# Mutations in a minibinder against a Pseudomonas aeruginosa pirin family protein

The binder covers a largely hydrophobic face of its target, a pirin family protein from Pseudomonas aeruginosa, formed by β-strands and neighboring loops. All structures and binding effects described here are computed, not measured.

Target sequence: MPITLSVQRMRHGDGFNAYMLRNAQGVLDPFLGVDHAWMSAPTFPPHSHSGFSAVSYLFLDSETSIHNRDSIGTDNTIRAGGVHWTTAGVGVIHEEVPAETDKTVHSLQIFVDLSIEKKKSRAISTNT

Starting binder, 72 residues: NDPDREVATYRFGPRIGGVDRLLVVTIDRDGSIVITEIQLFDADDLDDPVISITMRLDTENFDEDRTVTVTQ

The predicted pose of the binder on its target:
Amino acid sequence: MPITLSVQRMRHGDGFNAYMLRNAQGVLDPFLGVDHAWMSAPTFPPHSHSGFSAVSYLFLDSETSIHNRDSIGTDNTIRAGGVHWTTAGVGVIHEEVPAETDKTVHSLQIFVDLSIEKKKSRAISTNT
Amino acid sequence: NDPDREVATYRFGPRIGGVDRLLVVTIDRDGSIVITEIQLFDADDLDDPVISITMRLDTENFDEDRTVTVTQ
């Protein structure tokens, strides 16, 4: 039976606007959450991920790319229409910033816990 | 091809005790309405998703509550 949920809106100045869906009571299993965001300025400092995987997709109307760096050695740029996957078993520190100032990244980030057995694995990022 | 439809696919695997999973994101635009569907499939059963999330946004009304429908 379909379930209807409300999402939480988050705004941080003029440079970040997002709708955030978070898993509660298993209704989204295996998804932990979904962030649908518009970002035109570096908004978040480097931050840690642990025990999940994240898929990022940039919408075709994204005005600029996102520059992604993390503690396992990733340093790449994800373009509009591109997909980036990170698996974080043990604390990965990562930073995502718009590649160009004053242009908007339009993105979807999907957090997934597809395998509990892989939470202790080395984090791996690929640029597709 | 169609500027009003985007599709992105990512395949997860290998999995212990299971088949690969396929994540499919479909985005359809009709005027100010953007519909995003996020589906996860077992790779050997593309007719019956493990979970499907559908999100609707009206870009002319950002203050409207955003509707998310979840099907398992």
């Amino acid at each position: 039976m379909p379930i209807t949920l409300s999402v939480q809106r988050m705004r941080h100045g003029d440079g970040f606007n997002a709708y955030m869906l978070r898993n509660a009571q298993g209704v989204l299993d295996p998804f932990l959450g979904v962030d649908h965001a518009w970002m035109s300025a570096p908004t978040f400092p480097p931050h840690s991920h642990s025990g999940f995987s994240a898929v990022s997709y940039l919408f075709l109307d994204s005005e600029t790319s996102i520059h992604n760096r993390d503690s396992i050695g990733t340093d790449n740029t994800i373009r509009a229409g591109g997909v980036h996957w990170t698996t974080a078993g043990v604390g990965v520190i990562h930073e995502e910033v718009p590649a160009e100032t004053d242009k908007t990244v339009h993105s979807l980030q999907i957090f997934v816990d597809l395998s509990i057995e892989k939470k202790k694995s080395r984090a791996i990022s690929t640029n597709t | 091809n169609d500027p009003d439809r985007e599709v992105a696919t990512y395949r997860f695997g290998p999995r212990i005790g299971g088949v690969d999973r396929l994540l499919v994101v479909t985005i359809d635009r009709d005027g100010s309405i953007v519909i995003t569907e996020i589906q996860l499939f077992d790779a050997d059963d593309l007719d019956d998703p493990v979970i499907s999330i559908t999100m609707r946004l009206d870009t002319e009304n950002f203050d409207e509550d955003r509707t998310v429908t979840v099907t398992q």

In the starting model, the binder's strands lay nonpolar side chains against target Phe31, Val55, Tyr57, Trp85, Leu108 and Ile110. Its fifth strand pairs with the target's N-terminal strand, and the preceding loop lies against target Tyr19 and Trp38. Each variant is made from, and compared with, the baseline, meaning the best design so far. Mutations are always in the binder and are carried forward only where stated.

1. Q72N shortens the binder's C-terminal glutamine, which hydrogen-bonds to the backbone of target Val27. Introducing it decreases predicted affinity, so the starting design remains the baseline. Asn72 makes the same bond. Binder Val25 loses target Leu108 while other contacts form, and these scattered changes do not clearly explain the decline.

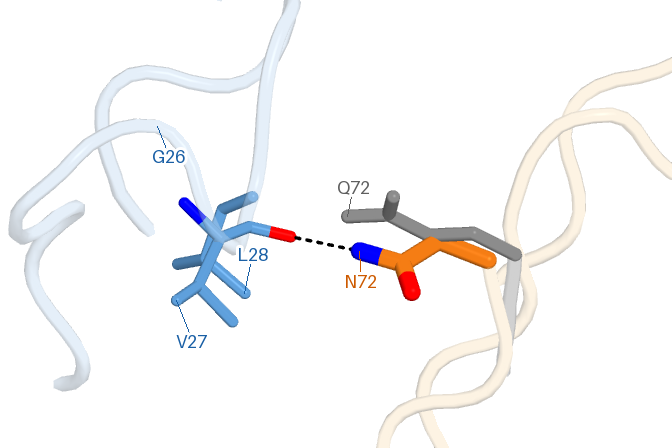
Q72N beside target Gly26, Val27 and Leu28, with the old side chain gray, the new one orange and target residues blue. In every panel, a dashed line is a polar contact in that particular model; only those that persist from model to model count as bonds in the text.

2. V25I+L57H alters strand 2, where Val25 touches target Leu108, and strand 4, where Leu57 touches target Tyr19 and Trp38. For this variant, predicted binding improves, and it becomes the baseline. Ile25 reaches target Tyr57 and Ile110 as well as Leu108, while His57 lies against target His36 and Trp38. The extra carbon may fill hydrophobic space, and the imidazole may suit its aromatic neighbors, but neither mutation can be credited alone.

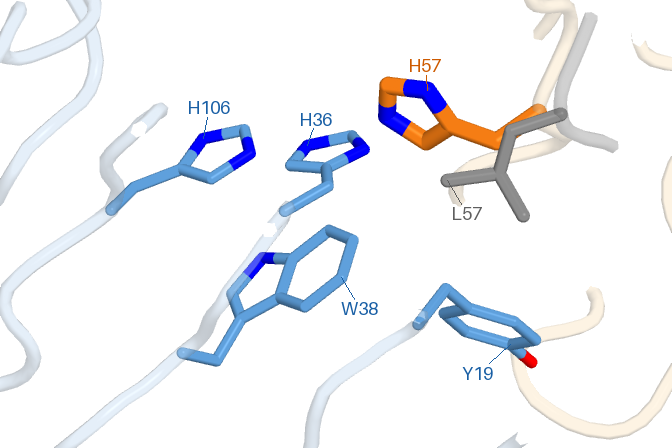
L57H with target Tyr19, His36, Trp38 and His106.

3. F62Y adds a hydroxyl to a loop residue whose ring rests on target Trp38 and whose backbone hydrogen-bonds to target Arg9 and Tyr19. With F62Y, the binder is expected to bind about as tightly. Tyr62 reproduces these contacts, and the hydroxyl apparently adds little.

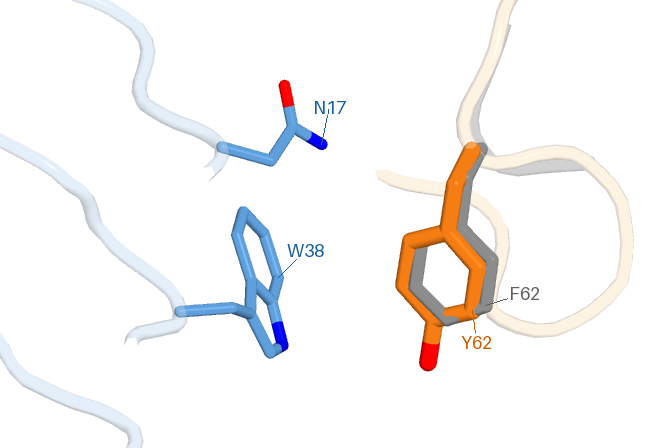
F62Y near target Asn17 and Trp38.

4. R11N+T71Y replaces Arg11 in strand 1, which pairs through its backbone with target Arg122 and touches Ile124, and Thr71 in strand 5, which grazes target Pro2. Our screen predicts essentially unchanged binding. Asn11 has no stable partner, whereas Tyr71 settles against Pro2. The changes may offset each other, or both may be minor.

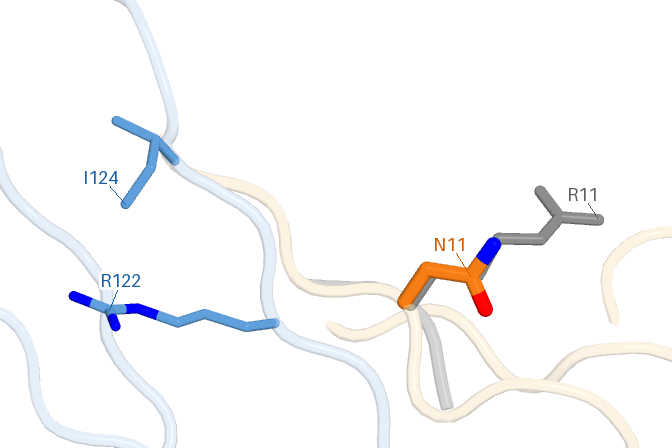
R11N with target Arg122 and Ile124.

5. Y10L+G13P changes Tyr10 in strand 1, which contacts target Val55, Trp85 and Ser121 through Ala123, and loop residue Gly13, which makes a backbone hydrogen bond with target Lys120. The pair has a neutral influence on modelled binding. Leu10 sits against target Val55, Val83 and Trp85. Pro13, lacking an amide hydrogen, trades the Lys120 bond for contact with Trp85. The hold on the target's C-terminal loop therefore seems dispensable.

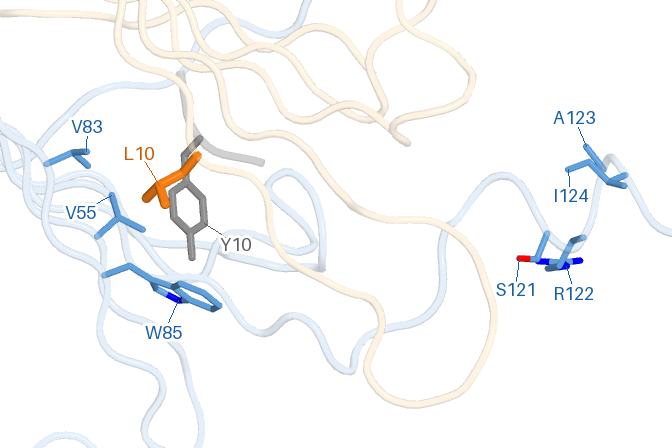
Y10L among target Val55, Val83, Trp85 and Ser121 through Ile124.

6. R11Y+R66F replaces Arg11, next to target Arg122 and Ile124, and loop residue Arg66, which lies on target Tyr19 and Trp38 and hydrogen-bonds to His36. Given these mutations, the model expects unaltered binding. Tyr11 makes no lasting contact, and Phe66 lies against target Val7, Tyr19 and His36. Ring packing may compensate for the lost hydrogen bond.

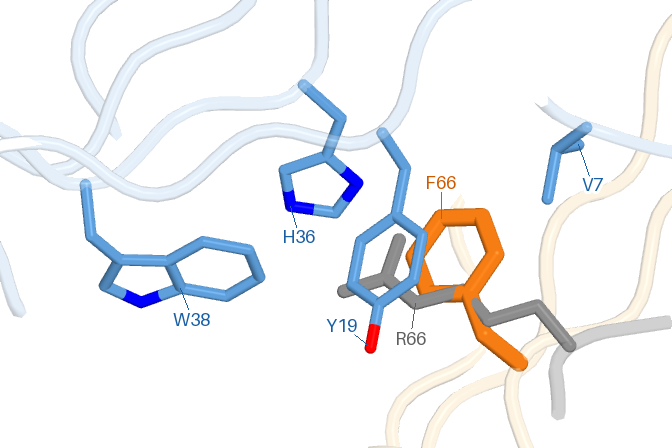
R66F with target Val7, Tyr19, His36 and Trp38.

7. I53V removes a carbon from a strand 4 residue that contacts target Leu21 and Phe31. Introducing it leaves predicted affinity about the same. Val53 loses Leu21 but keeps Phe31, suggesting that a smaller branched hydrocarbon is enough for this nonpolar patch.

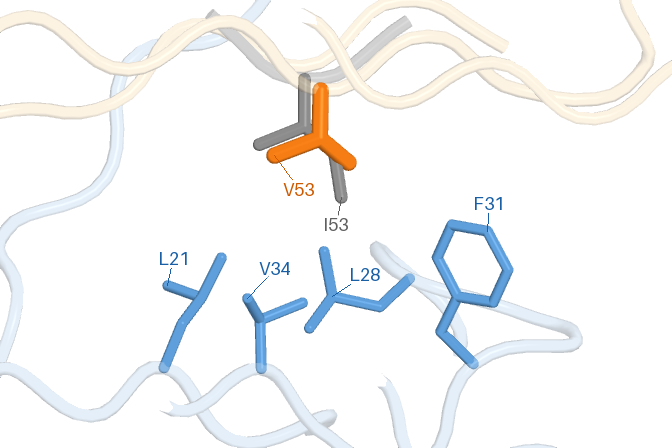
I53V facing target Leu21, Leu28, Phe31 and Val34.

8. R15L replaces a loop arginine that has no consistent contact with the target. For this variant, computed binding persists largely unchanged. Leu15 reaches target Pro30, Val112 and Leu114, but binder Tyr10 and Arg11 lose their contacts with target Arg122. One set of peripheral interactions may simply replace another.

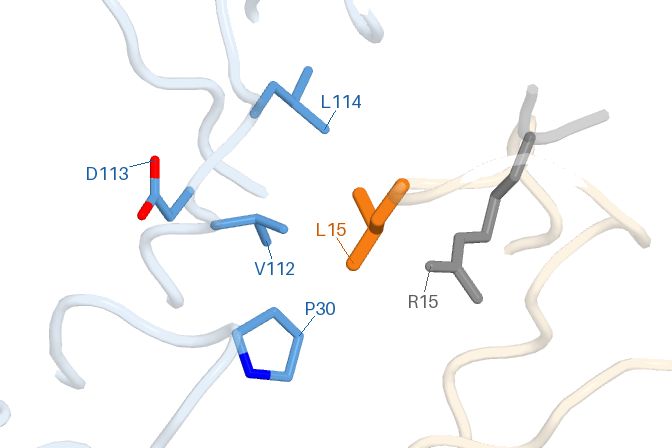
R15L near target Pro30, Val112, Asp113 and Leu114, with the old binder superposed on the new pose.

9. Q72F puts a ring in place of the terminal glutamine, which in this baseline hydrogen-bonds to the backbone of target Gly26 and Val27. With Q72F, the binder is expected to bind just as tightly. Phe72 leans on target Ile3 and Val27, so nonpolar contact appears able to stand in for the bonds.

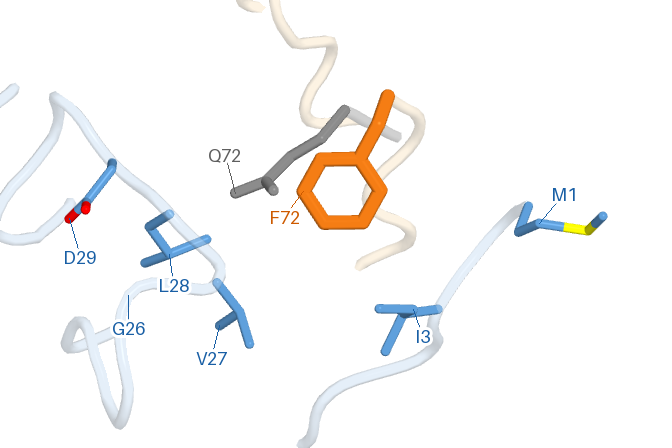
Q72F with target Met1, Ile3 and Gly26 through Asp29.

10. Y10Q+F62W changes two aromatics: Tyr10, on target Val55, Trp85 and the C-terminal loop, and Phe62, on target Trp38 with backbone bonds to Arg9 and Tyr19. Our screen predicts little change in binding. Gln10 contacts target Val55, Val83 and Trp85, and Trp62 keeps Trp38 and the Tyr19 bond. Neither position appears to need its original side chain.

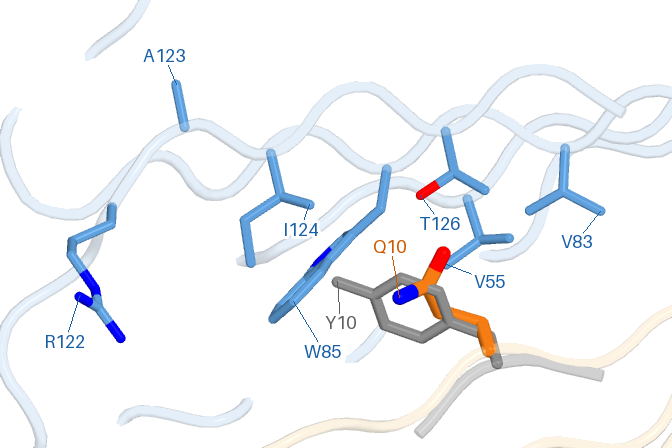
Y10Q with target Val55, Val83, Trp85, Arg122 through Ile124, and Thr126.

11. Y10H places a smaller, more polar ring where Tyr10 spans target Val55, Trp85 and Ser121 through Ala123. Its modelled influence on binding is neutral. His10 retains only Trp85. Every residue tried here touches that tryptophan, which may be all the position requires.

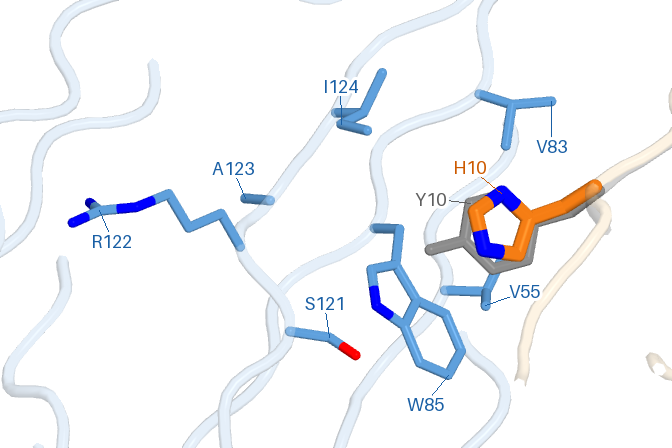
Y10H near target Val55, Val83, Trp85 and Ser121 through Ile124.

12. R11W+T36L enlarges Arg11, beside target Arg122 and Ile124, and Thr36 in strand 3, which only brushes target Phe59 and Leu108. Given this pair, the model expects diminished binding, and both mutations are dropped. Trp11 hardly reaches Ile124. Leu36 presses against target His36, Phe59 and Leu108, while binder Ile27 loses target Tyr57. Since position 11 tolerates other replacements, crowding by Leu36 is plausible, although the mutations are not tested separately.

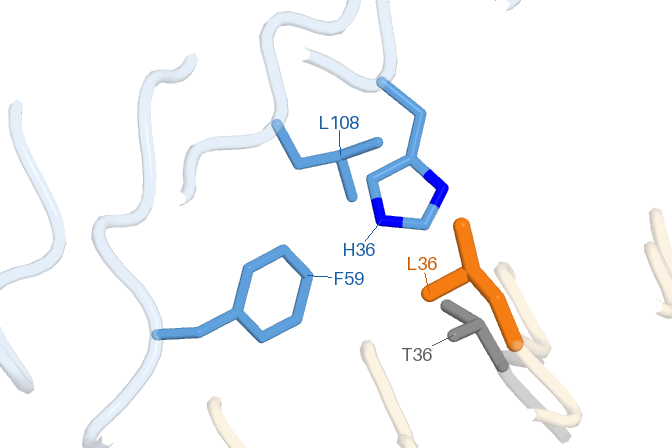
T36L with target His36, Phe59 and Leu108.

13. I53T+D63L makes Ile53 polar where it meets target Leu21 and Phe31, and removes the charge of loop residue Asp63, which forms salt bridges with target Arg9 and Arg11. Introducing the pair sharply decreases predicted affinity. The model cannot place this binder reliably, so its contacts are unknown. Threonine is close in size to the tolerated valine, so burying its hydroxyl may be costly, but the lost charge could also be responsible.

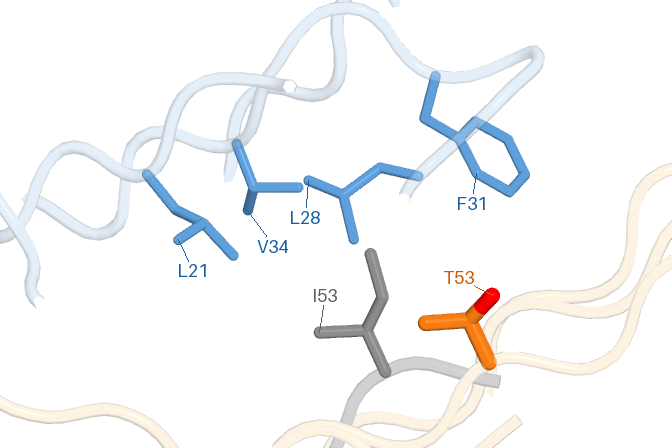
I53T with target Leu21, Leu28, Phe31 and Val34.

14. F12Y+I53H adds a hydroxyl to Phe12 in strand 1, which contacts target Val112, and puts an imidazole where Ile53 meets target Leu21 and Phe31. For this variant, predicted binding deteriorates greatly, and no dependable binding arrangement emerges. A polar residue at position 53 is shared with the previous variant, which suggests that the Phe31 patch resists polar groups, though Tyr12 may contribute.

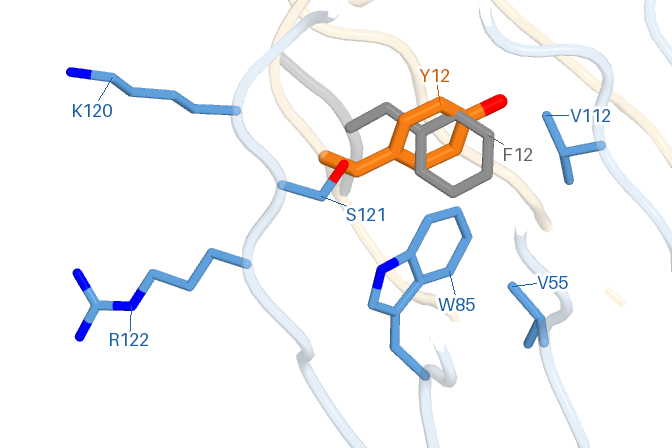
F12Y near target Val55, Trp85, Val112 and Lys120 through Arg122, with the variant superposed on the earlier design's pose.

15. N1D+F62V changes the N-terminal Asn1, which has no regular partner, and Phe62, which rests on target Trp38 and bonds to Arg9 and Tyr19. With both, the binder is expected to bind about as tightly. Asp1 skims target Thr128, and Val62 keeps only the backbone bond to Tyr19. Packing on Trp38 from this position thus seems optional.

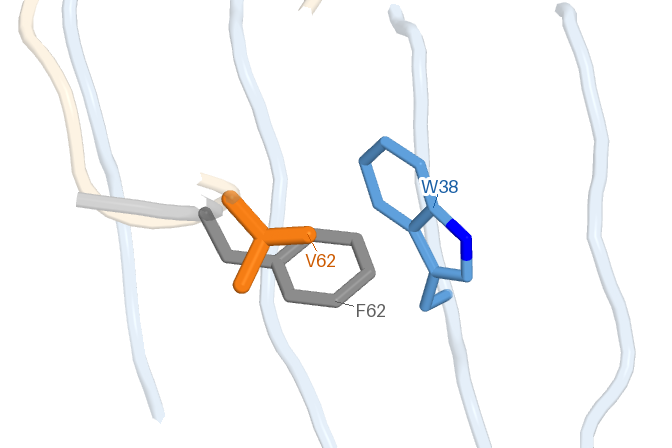
F62V beside target Trp38.

16. N1F+E6Q replaces the unengaged Asn1 and neutralizes Glu6 in strand 1, which hydrogen-bonds to target Tyr57 and the Leu60 backbone. Our screen predicts roughly unchanged binding. Phe1 and Gln6 both touch Leu60, but the Glu6 bonds disappear, as do the Tyr19 bond of binder Phe62 and the salt bridges to target Asp61 and Arg9. These polar links may contribute little, or new contacts may mask their loss.

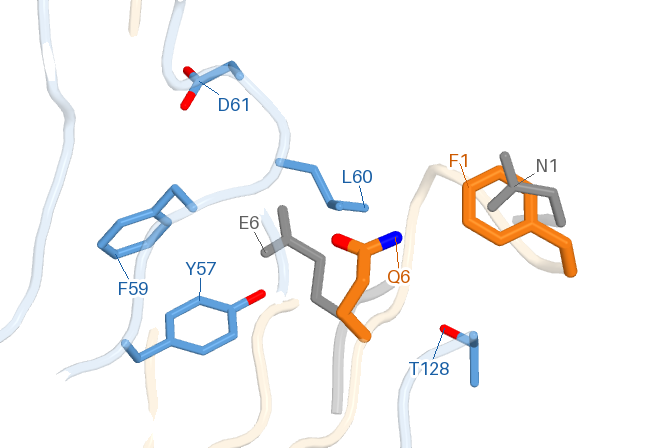
N1F+E6Q with target Tyr57, Phe59, Leu60, Asp61 and Thr128.

17. V68A trims a strand 5 residue that pairs through its backbone with target Leu5 and touches Val7 and Leu21. The mutation favors binding in the model and joins V25I and L57H in the baseline. Ala68 keeps the Leu5 pairing and the Leu21 contact. Binder Arg66 exchanges its bond to target His36 for a backbone bond with Val7, and binder Phe62 gains packing on target Asn17 and Tyr19. The smaller side chain probably lets the two strands approach and extend their pairing.

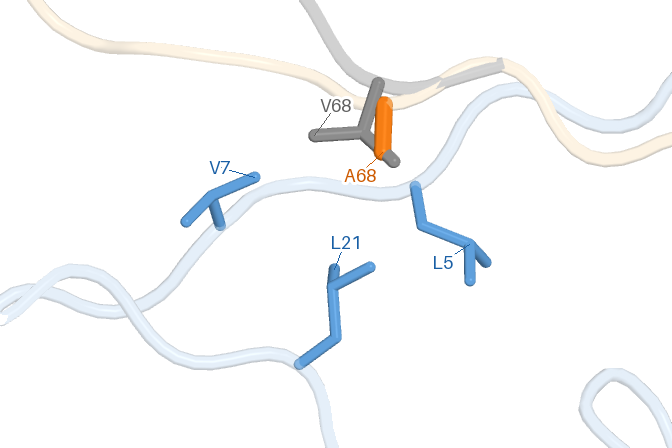
V68A with target Leu5, Val7 and Leu21.

18. R21Y replaces a strand 2 arginine that only just reaches target Pro30. Given R21Y, the model expects essentially unaltered binding. Tyr21 is equally marginal against Pro30, consistent with a position at the rim of the interface.

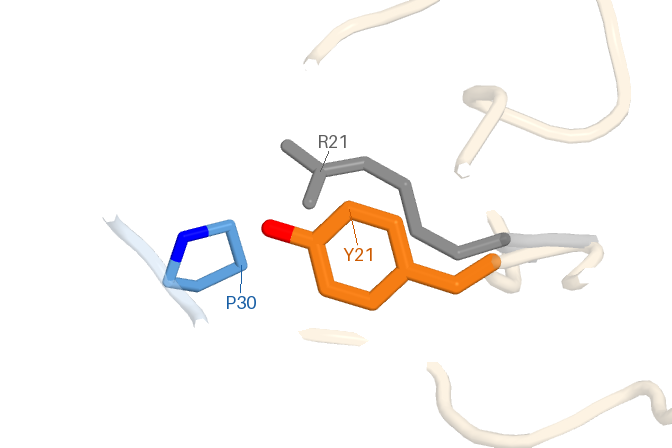
R21Y near target Pro30.

19. Q72N again shortens the terminal glutamine, here bonded to the backbone of target Gly26 and Val27. Introducing it into this baseline leaves predicted affinity about the same. Asn72 keeps the Val27 bond, and binder Val70 gains contact with Val27. The earlier penalty for this mutation may depend on the surrounding design or reflect variability in the predictions.

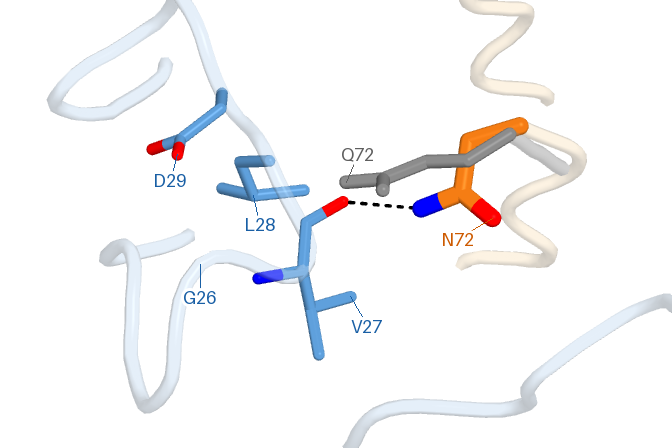
Q72N with target Gly26 through Asp29.

The best design is variant 17, carrying V25I+L57H+V68A. It is predicted to bind far better than the starting design, with a confidently modelled interface.

Final binder: NDPDREVATYRFGPRIGGVDRLLVITIDRDGSIVITEIQLFDADDLDDPVISITMRHDTENFDEDRTATVTQ

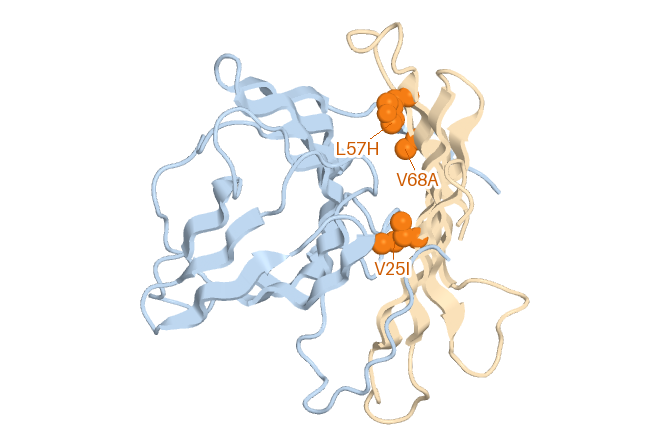
The final complex, with the target pale blue, the binder pale orange and the side chains that differ from the start shown as orange spheres.

The predictions favor a continuous hydrophobic face. Binder Leu23, Ile25, Ile27 and Ile38 cover target Phe31, Val55, Tyr57, Phe59, Leu108 and Ile110, while Leu40, Ile51 and Ile53 surround Phe31. Of these, only positions 25 and 53 are varied. Isoleucine at 25 is favored together with histidine at 57, which faces target His36 and Trp38, and position 53 accepts isoleucine or valine.

They also favor backbone pairing of binder residues 66, 68 and 70 with target Val7, Leu5 and Ile3, helped by a small side chain at 68. Binder positions 10 and 62 accept diverse side chains, and added nonpolar contact at 15, 71 or 72 brings no predicted gain.

The main thing to avoid appears to be a polar residue at binder position 53. Keeping Phe12, Asp63 and a small residue at 36 is also prudent, as is avoiding tryptophan at 11, although each of these cautions rests on paired mutations.